Client: The target is a transporter from Hyphomicrobiales, and the sequence may be only one domain of it: MRFSARNILSGTILKVTRGATTAHVVVEVAPGRILTASITTEAVDDLDLRVGMAVAAVIKASDVMIAID
The binder is an antibody Fv. H: marks its heavy chain and L: its light chain, each numbered sequentially from its first residue, and the starting design is: VH: EVQLQESGPGLVKPGGSLSLSCAASGFTFSDFFMSWVRQTPERGLEWVAYIFQLGSTTYAPSTVKGRFTVSRDNAKNTLYLQMNSLTSEDTAVYYCAAIGYRGGKQIPYWGQGTLVTVSS VL: DIQMTQSPASLSASVGDRVTITCRASENVYKYLAWYQQKPGKSPKLLVYNAKTLQEGVPSRFSGSGSGTDFSLTISSLQPEDFATYYCQHEDDLPWTFGSGTKLEIK

This is the structural model for those sequences.
Amino acid sequence: MRFSARNILSGTILKVTRGATTAHVVVEVAPGRILTASITTEAVDDLDLRVGMAVAAVIKASDVMIAID
Amino acid sequence: EVQLQESGPGLVKPGGSLSLSCAASGFTFSDFFMSWVRQTPERGLEWVAYIFQLGSTTYAPSTVKGRFTVSRDNAKNTLYLQMNSLTSEDTAVYYCAAIGYRGGKQIPYWGQGTLVTVSS
Amino acid sequence: DIQMTQSPASLSASVGDRVTITCRASENVYKYLAWYQQKPGKSPKLLVYNAKTLQEGVPSRFSGSGSGTDFSLTISSLQPEDFATYYCQHEDDLPWTFGSGTKLEIK
């Protein structure tokens, strides 16, 4: 499978929190650095996502925001 | 051949410290979620400490006082457990466990276990 | 923490019998439930994960069922090598916890 997203960050699932329709998946992508994904609960089940699983966070370049102090 | 080998057995007096190590071979250690599990006849199996592939840690309630520290050295394929302020309740067989996922399948590896005895 | 209540604590059965062991979680663990087998002097061996998925190399006489809070492990035709202690364990949020075990004795 290939996709056009420019940011692909390998990581490990630390936690899966299920809501009725929406789930949050916390992924460690570097030591001490996490990302949170908001996906459907159905997607969690379809992908069989679980704690300790190796995954990739896939982010469109246009969705990355830059901030300064 | 996959192997997880815990350091040899330990005898420690109450209040003392002990470091455990677990040497891994035959698989890509850095891809595995690692943990320590302990067992006694009275209490059964108990998860003690967990360390994710990139170093994040979580501890079971038995470490509520901050006595245990898990760490890993991915370059040396080794998992560690530092145990401080030990009591007789920490006497157990300690297992090294590795859990990986490949193609949607769980890949579990367990060491043979090492006995830690905390006694006067 | 999620408590795992396992039943029965011990069980005697004959070769060829159908055996069922149950496990109840104190909270919803969805399908994140594993079953382990342990023989004396050996480390635990994973039999089932995701409640129902048989681990590679595990005989088909073993099966898991359930979801949510109520789970079971069934051995359809007990063999002499199945003499062991069986543990359930949830794989939901950390910390993971084991049940207290079921010792299966073969008459």

Consultant: Structures and binding outcomes here are all computed; none of them is measured.

Client: The first design changes H:Tyr101 to Phe and L:Trp96 to Phe. H:Tyr101, in CDR-H3, lies against target Arg50, Gly52 and Met53 and hydrogen-bonds to the backbone of target Val51. L:Trp96, in CDR-L3, rests on target Val51. Is the predicted effect a gain, a loss or neutral?

Consultant: Neutral. Predicted binding is about the same, and the parent sequence stays as it is. Both Phe residues keep the old packing. The bond to target Val51 goes, while H:Gln106 gains one to target Arg50. Perhaps the one offsets the other.

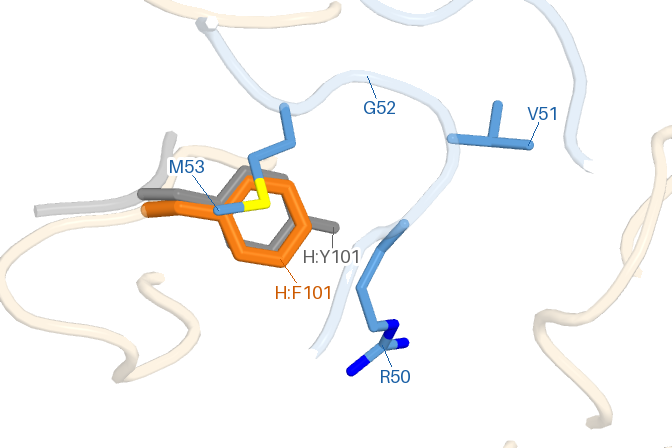
H:Tyr101 to Phe, old side chain gray and new one orange, with target Arg50, Val51, Gly52 and Met53 in blue. Only one of the repeated predictions is pictured each time, with dashes for its possible hydrogen bonds; some don't hold up in repeat predictions, and the text doesn't count them.

Client: The next design changes H:Phe33 to Thr, L:Tyr30 to Asp, L:Asp93 to Arg and L:Leu94 to Phe. H:Phe33 (CDR-H1) sits on target Gly52, L:Tyr30 (CDR-L1) on target Arg18, and L:Leu94 (CDR-L3) on target Val51. L:Asp93, also in CDR-L3, only grazes target Lys15 and Val16. Does this hurt predicted binding?

Consultant: Yes, it is predicted to bind worse, so none of it is kept. L:Asp30 does form a salt bridge with target Arg18, and L:Phe94 still covers target Val51. But H:Thr33 hardly meets target Gly52, L:Arg93 finds no stable partner, and L:Tyr32 loses its hydrogen bond to the backbone of target Leu49. The small, polar Thr probably fills its site poorly, though four changes together can't be separated.

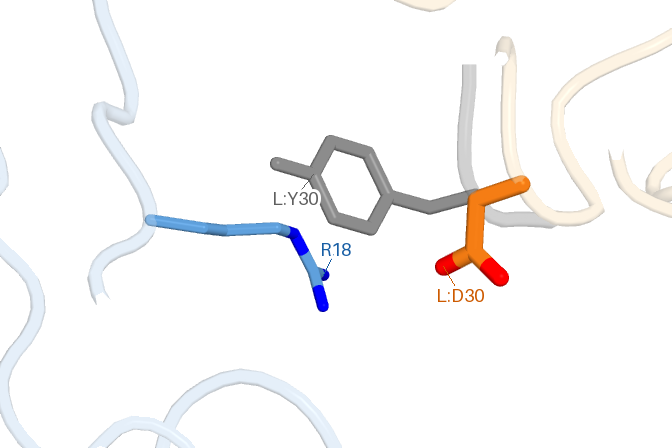
L:Tyr30 to Asp, beside target Arg18.

Client: Now H:Phe33 to Leu with H:Tyr101 to Phe. The old residues are the ones already described: Phe against target Gly52, and Tyr on target Arg50, Gly52 and Met53 with its bond to the Val51 backbone. Is this design a better predicted binder than the parent sequence?

Consultant: Yes, it's the better binder by prediction, and both changes are carried forward. H:Leu33 still rests on target Gly52, and H:Phe101 keeps its packing without the hydrogen bond. H:Ser56 now reaches target Leu14, but H:Gln53 and L:Tyr32 each give up contacts. The likeliest reading is that greasy side chains suit both sites; which change matters more is unknown.

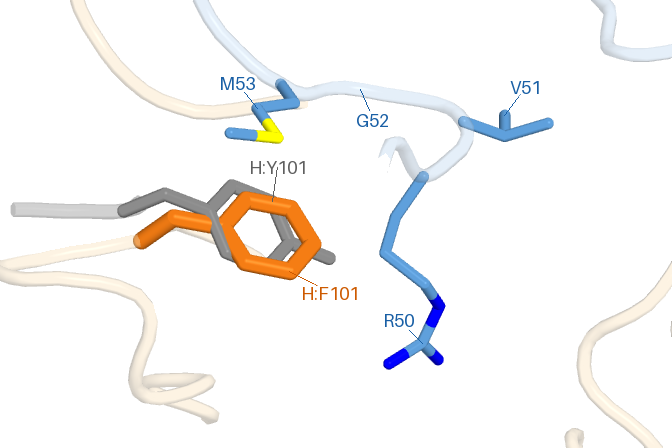
H:Tyr101 to Phe, with target Arg50, Val51, Gly52 and Met53.

Client: The next design changes L:Asn50 to Glu and L:Leu94 to Tyr. L:Asn50, in CDR-L2, hydrogen-bonds to target Asp48 and Arg50; L:Leu94 covers target Val51. How would you label its predicted binding?

Consultant: Loss. The parent sequence stands. L:Glu50 gains a salt bridge with target Arg50, but its negative charge also lies close to target Asp48. L:Tyr94 makes only slight contact with target Leu14 and Val51. Repulsion between the two acids is a plausible cause, with the weaker packing at 94 as another.

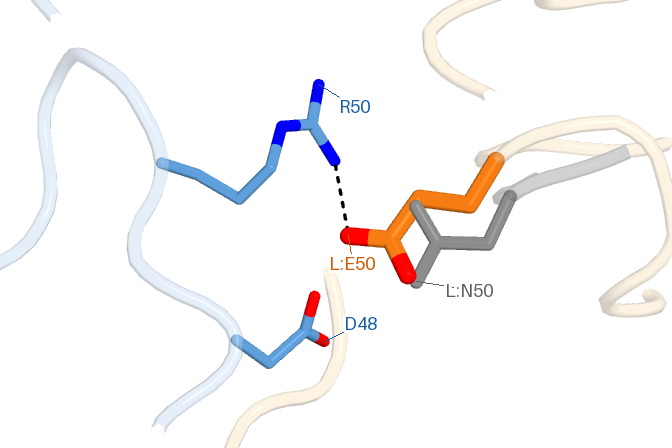
L:Asn50 to Glu, with target Asp48 and Arg50.

Client: This design changes H:Gly55 to Ala, L:Tyr30 to Ser, L:Tyr32 to Ile and L:Glu91 to Arg. H:Gly55 (CDR-H2) just brushes target Glu28. L:Tyr30 lies on target Arg18, and L:Tyr32 (CDR-L1) hydrogen-bonds to Arg18 while resting on target Arg50. L:Glu91 (CDR-L3) holds Arg50 in a salt bridge. Does the set hurt predicted binding?

Consultant: Yes, binding is predicted to be worse, and nothing is carried forward. L:Ile32 still covers target Arg50, but the replacements at H:55, L:30 and L:91 have no lasting contact with the target. An Arg at L:91 puts like charge where a salt bridge was, which probably contributes.

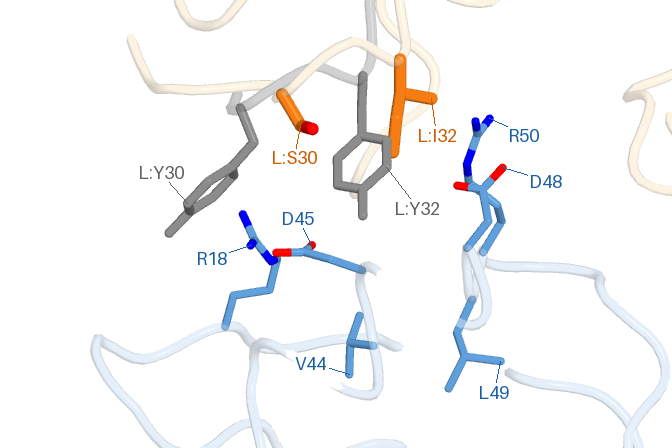
L:Tyr32 to Ile and L:Tyr30 to Ser, with target Arg18, Val44, Asp45, Asp48, Leu49 and Arg50.

Client: Next come H:Gln53 to Ser, H:Ser56 to Lys, L:Tyr30 to Asp and L:Tyr32 to Ala. In CDR-H2, H:Gln53 touches target Thr12 and hydrogen-bonds to the Gly52 backbone, while H:Ser56 meets target Leu14 and hydrogen-bonds to Glu28. The two Tyr residues work on target Arg18 and Arg50 as before. Is it a better predicted binder than the parent sequence?

Consultant: No, it's predicted to be far poorer, and the parent sequence is kept. The model can't place these residues reliably against the target, so there are no new contacts to interpret. Removing the ring at L:32 may well cost packing, but the set doesn't show how much.

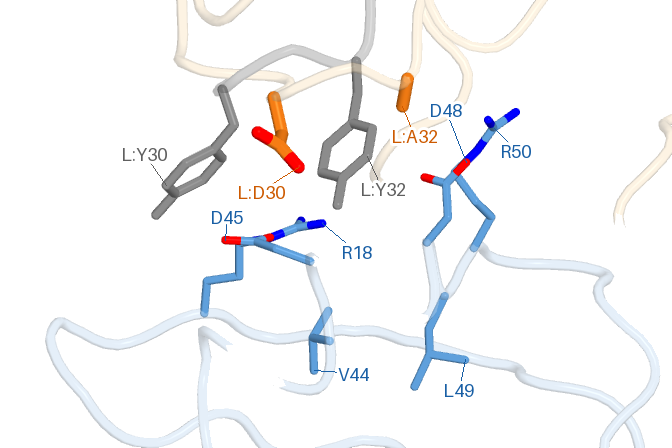
L:Tyr32 to Ala and L:Tyr30 to Asp, with target Arg18, Val44, Asp45, Asp48, Leu49 and Arg50.

Client: Then H:Leu33 to Tyr and L:Glu91 to Asp. H:Leu33 sits on target Gly52, and L:Glu91 forms the salt bridge with target Arg50. Gain, loss or neutral, as predicted?

Consultant: Loss, and a large one, so neither change stays. L:Asp91 keeps the salt bridge, whereas H:Tyr33 has no steady hold on the target. Phe is tolerated at H:33 in the starting design, so an aromatic ring alone isn't the problem; the added polar hydroxyl may be. The contacts don't fully explain so large a drop.

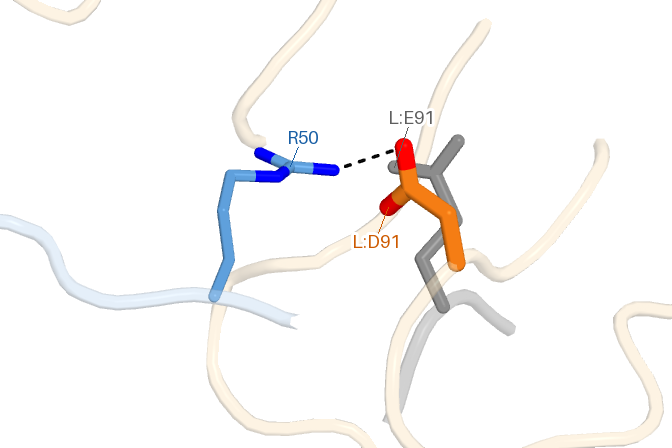
L:Glu91 to Asp, with target Arg50.

Client: This one changes H:Leu54 to Gly, H:Gly55 to Ser, H:Ser56 to Asn and L:Asn50 to Leu. H:Leu54, in CDR-H2, covers target Glu28, Val29 and Ala30. The other three make the contacts already given. Does it hurt predicted binding?

Consultant: Yes, the prediction is worse binding, and the parent sequence is unchanged. H:Gly54 retains only a trace of contact, near target Glu28 and Pro31. H:Asn56 shifts to Pro31, and L:Leu50 packs against target Asp48 and Arg50 without hydrogen bonds. H:Thr57 picks up the bond to Glu28. Losing the greasy side chain at H:54 is a likely part of the cost.

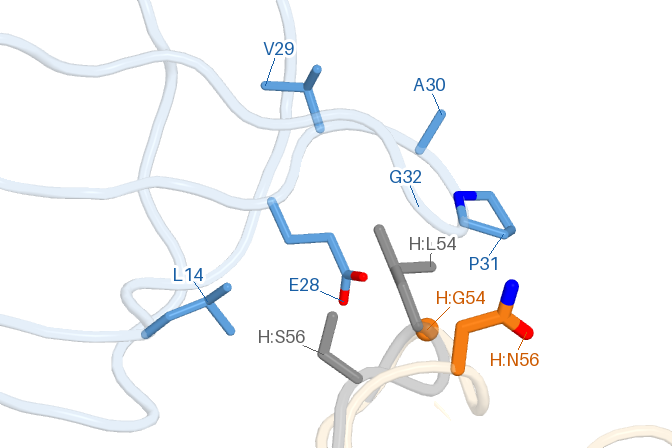
H:Leu54 to Gly and H:Ser56 to Asn, with target Leu14, Glu28, Val29, Ala30, Pro31 and Gly32.

Client: Now H:Phe101 to Asp and L:Tyr30 to Gly. H:Phe101 lies across target Arg50, Gly52 and Met53; L:Tyr30 rests on target Arg18. Is this a better predicted binder than the parent sequence?

Consultant: No, it's a poorer binder by prediction, and neither change is kept. H:Asp101 scarcely meets target Met53, and L:Gly30 meets nothing. New hydrogen bonds from H:Gln106 to the Val51 backbone and from L:Tyr32 to target Asp48 don't make up for it. Two rings are lost at once, which probably strips away packing.

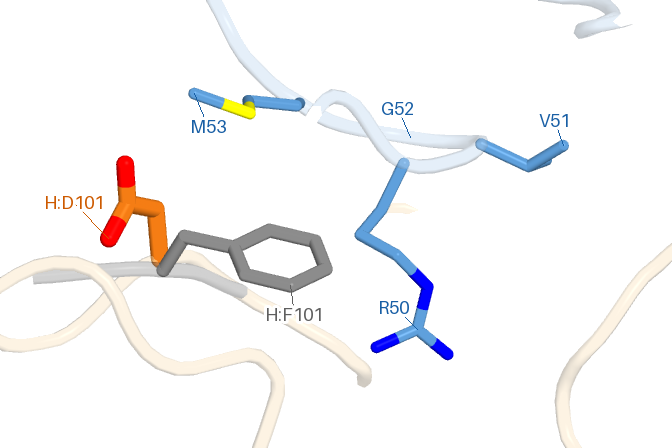
H:Phe101 to Asp, with target Arg50, Val51, Gly52 and Met53.

Client: The next design changes H:Leu54 to Asn and H:Gly55 to Lys. H:Leu54 covers target Glu28, Val29 and Ala30, and H:Gly55 grazes Glu28. What label does its predicted binding get?

Consultant: Loss, again large, and the parent sequence stands. Neither new residue gets a dependable placement, so the contacts explain little. Polar Asn is a poor match for the greasy surface of Val29 and Ala30, which may be part of it.

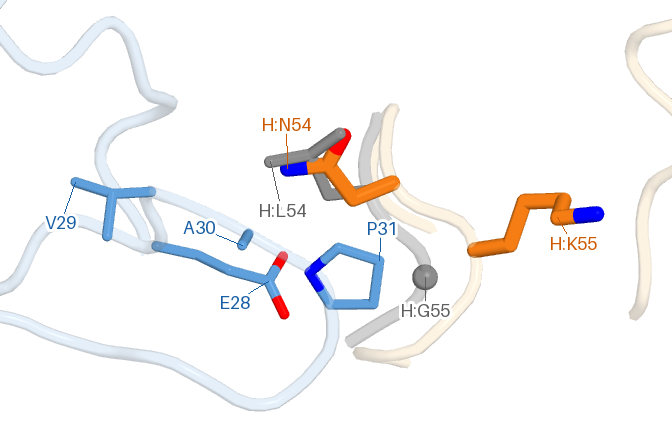
H:Leu54 to Asn and H:Gly55 to Lys, with target Glu28, Val29, Ala30 and Pro31.

Client: Here H:Phe52 becomes Ile and H:Leu54 becomes Ile. H:Phe52, in CDR-H2, fills the space by target Leu14, Val51 and Gly52, and H:Leu54 is as before. Does this hurt predicted binding?

Consultant: Yes, by a wide margin in the prediction, and both are dropped. H:Ile52 moves to target Thr12 and Glu28, leaving Leu14 and Val51, while H:Ile54 keeps only Ala30. Since both replacements are greasy, polarity isn't the issue; side-chain size and shape probably are.

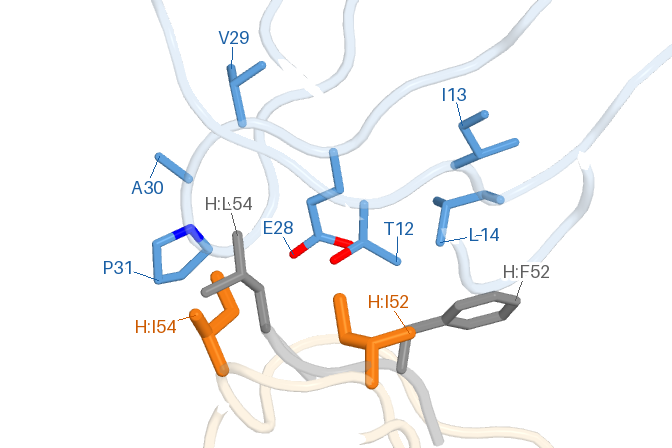
H:Phe52 to Ile and H:Leu54 to Ile, with target Thr12, Ile13, Leu14, Glu28, Val29, Ala30 and Pro31.

Client: Next, H:Gly55 to Phe and L:Tyr32 to Phe. H:Gly55 grazes target Glu28; L:Tyr32 hydrogen-bonds to target Arg18 and lies on Arg50. Is it predicted to beat the parent sequence?

Consultant: No, it's predicted to be the poorer binder, so the parent sequence remains. H:Phe55 gains broad contact with target Glu28, Val29, Ala30 and Pro31, and L:Phe32 covers both Arg18 and Arg50. Yet hydrogen bonds disappear from L:32, from H:Ser56 to Glu28 and from L:Asn50 to Asp48. Extra packing seems not to repay the lost polar contacts.

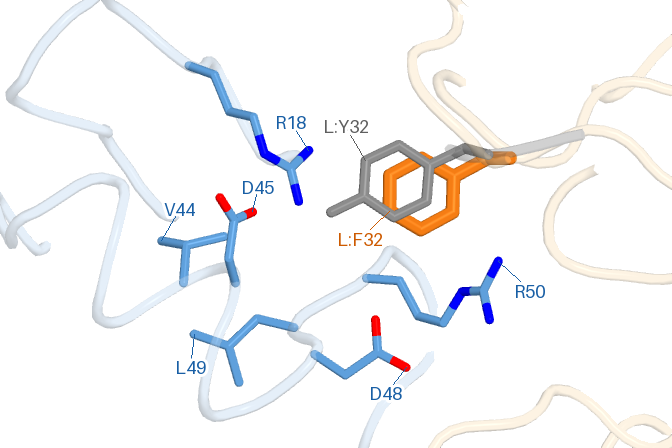
L:Tyr32 to Phe, with target Arg18, Val44, Asp45, Asp48, Leu49 and Arg50.

Client: This design changes H:Arg102 to Pro and L:Trp96 to Phe. H:Arg102, in CDR-H3, has no steady contact with the target; L:Trp96 rests on target Val51. Gain, loss or neutral in predicted binding?

Consultant: Gain, and both changes join the parent sequence. H:Pro102 still doesn't touch the target, and L:Phe96 touches Val51 only lightly. Elsewhere, L:Tyr32 now hydrogen-bonds to target Asp48 and L:Asp92 forms a salt bridge with Arg18, but L:Asn50 loses its hydrogen bonds and L:Glu91 its salt bridge. With contacts both won and lost, they don't clearly explain the gain.

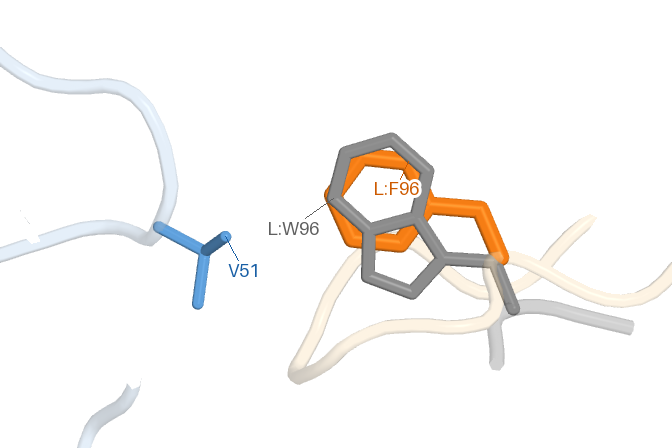
L:Trp96 to Phe, with target Val51.

Client: Now H:Gly55 to Phe, H:Ser56 to Arg, L:Tyr30 to Met and L:Tyr32 to Trp. H:Ser56 meets target Leu14 and hydrogen-bonds to Glu28, L:Tyr30 covers Arg18, and L:Tyr32 bonds to Asp48 and lies on Arg50. H:Gly55 still only grazes Glu28. Does this hurt predicted binding?

Consultant: Yes, the predicted loss is large, and none of the four is kept. H:Phe55 finds no lasting contact, and H:Arg56 keeps Leu14 but not the bond to Glu28. L:Met30 stays on Arg18, and L:Trp32 lies against Asp48 and Arg50 without the hydrogen bond. So much added bulk may disturb the fit, since neighboring contacts slip too.

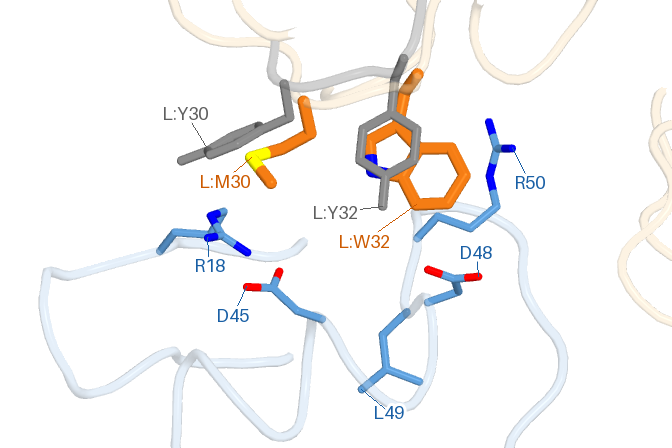
L:Tyr32 to Trp and L:Tyr30 to Met, with target Arg18, Asp45, Asp48, Leu49 and Arg50.

Client: This design changes H:Thr58 to Lys, H:Gly100 to Arg, H:Gly103 to Asn and L:Asp92 to Ser. The three heavy-chain residues, one in CDR-H2 and two in CDR-H3, don't steadily touch the target. L:Asp92, in CDR-L3, forms the salt bridge with target Arg18. Is it a better predicted binder than the parent sequence?

Consultant: Yes, it's predicted to be better, and all four changes are carried forward. The heavy-chain replacements still stay clear of the target, and L:Ser92 only skims Val51. L:Glu91 regains its salt bridge with Arg50, and L:Asn50 its hydrogen bond there. Those returns may help, but the contacts don't show what the heavy-chain changes do.

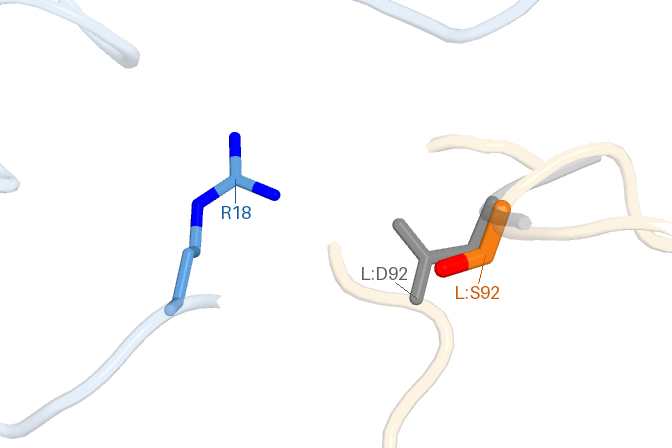
L:Asp92 to Ser, with target Arg18.

Client: Which sequence stands at the end?

Consultant: That last design is the overall best, predicted to bind far better than the starting one, with moderate confidence in its modelled interface: VH: EVQLQESGPGLVKPGGSLSLSCAASGFTFSDFLMSWVRQTPERGLEWVAYIFQLGSTKYAPSTVKGRFTVSRDNAKNTLYLQMNSLTSEDTAVYYCAAIRFPNGKQIPYWGQGTLVTVSS VL: DIQMTQSPASLSASVGDRVTITCRASENVYKYLAWYQQKPGKSPKLLVYNAKTLQEGVPSRFSGSGSGTDFSLTISSLQPEDFATYYCQHESDLPFTFGSGTKLEIK

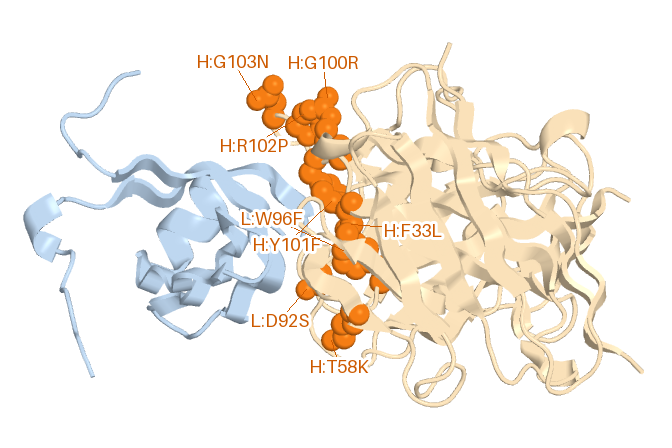
The whole final complex, target pale blue and binder pale orange, with side chains that differ from the start as orange spheres.

Client: So what does this target want from a binder?

Consultant: The predictions favor greasy packing ringed by well-placed polar and charged contacts. In CDR-H2, they favor keeping H:Phe52 against target Leu14 and Val51, and H:Leu54 over Glu28, Val29 and Ala30. Gly, Asn and Ile at H:54 all appear in losing designs. H:Gln53 and H:Ser56 are also best left alone, as is H:Gly55, where small, charged and aromatic replacements all sit in losing sets.

At H:101, Phe works and Asp appears in a loss. H:33 accepts Phe or Leu, while Thr and Tyr come with losses.

On the light chain, target Arg50 favors an acid at L:91; Glu is the safer choice, since Asp keeps the salt bridge but falls in a losing pair. L:Asn50 seems better than Glu, which crowds target Asp48, or Leu, which gives up hydrogen bonds. L:Tyr30 and L:Tyr32 offer a ring for the target's Arg residues, and L:32 can add a hydrogen bond. L:Leu94 suits Val51, and Phe is acceptable at L:96.

What to avoid is polar residues on the greasy patch, a positive charge facing Arg50, and bulk added for its own sake. Every design combines changes, so these are leanings about positions, not proof about single residues.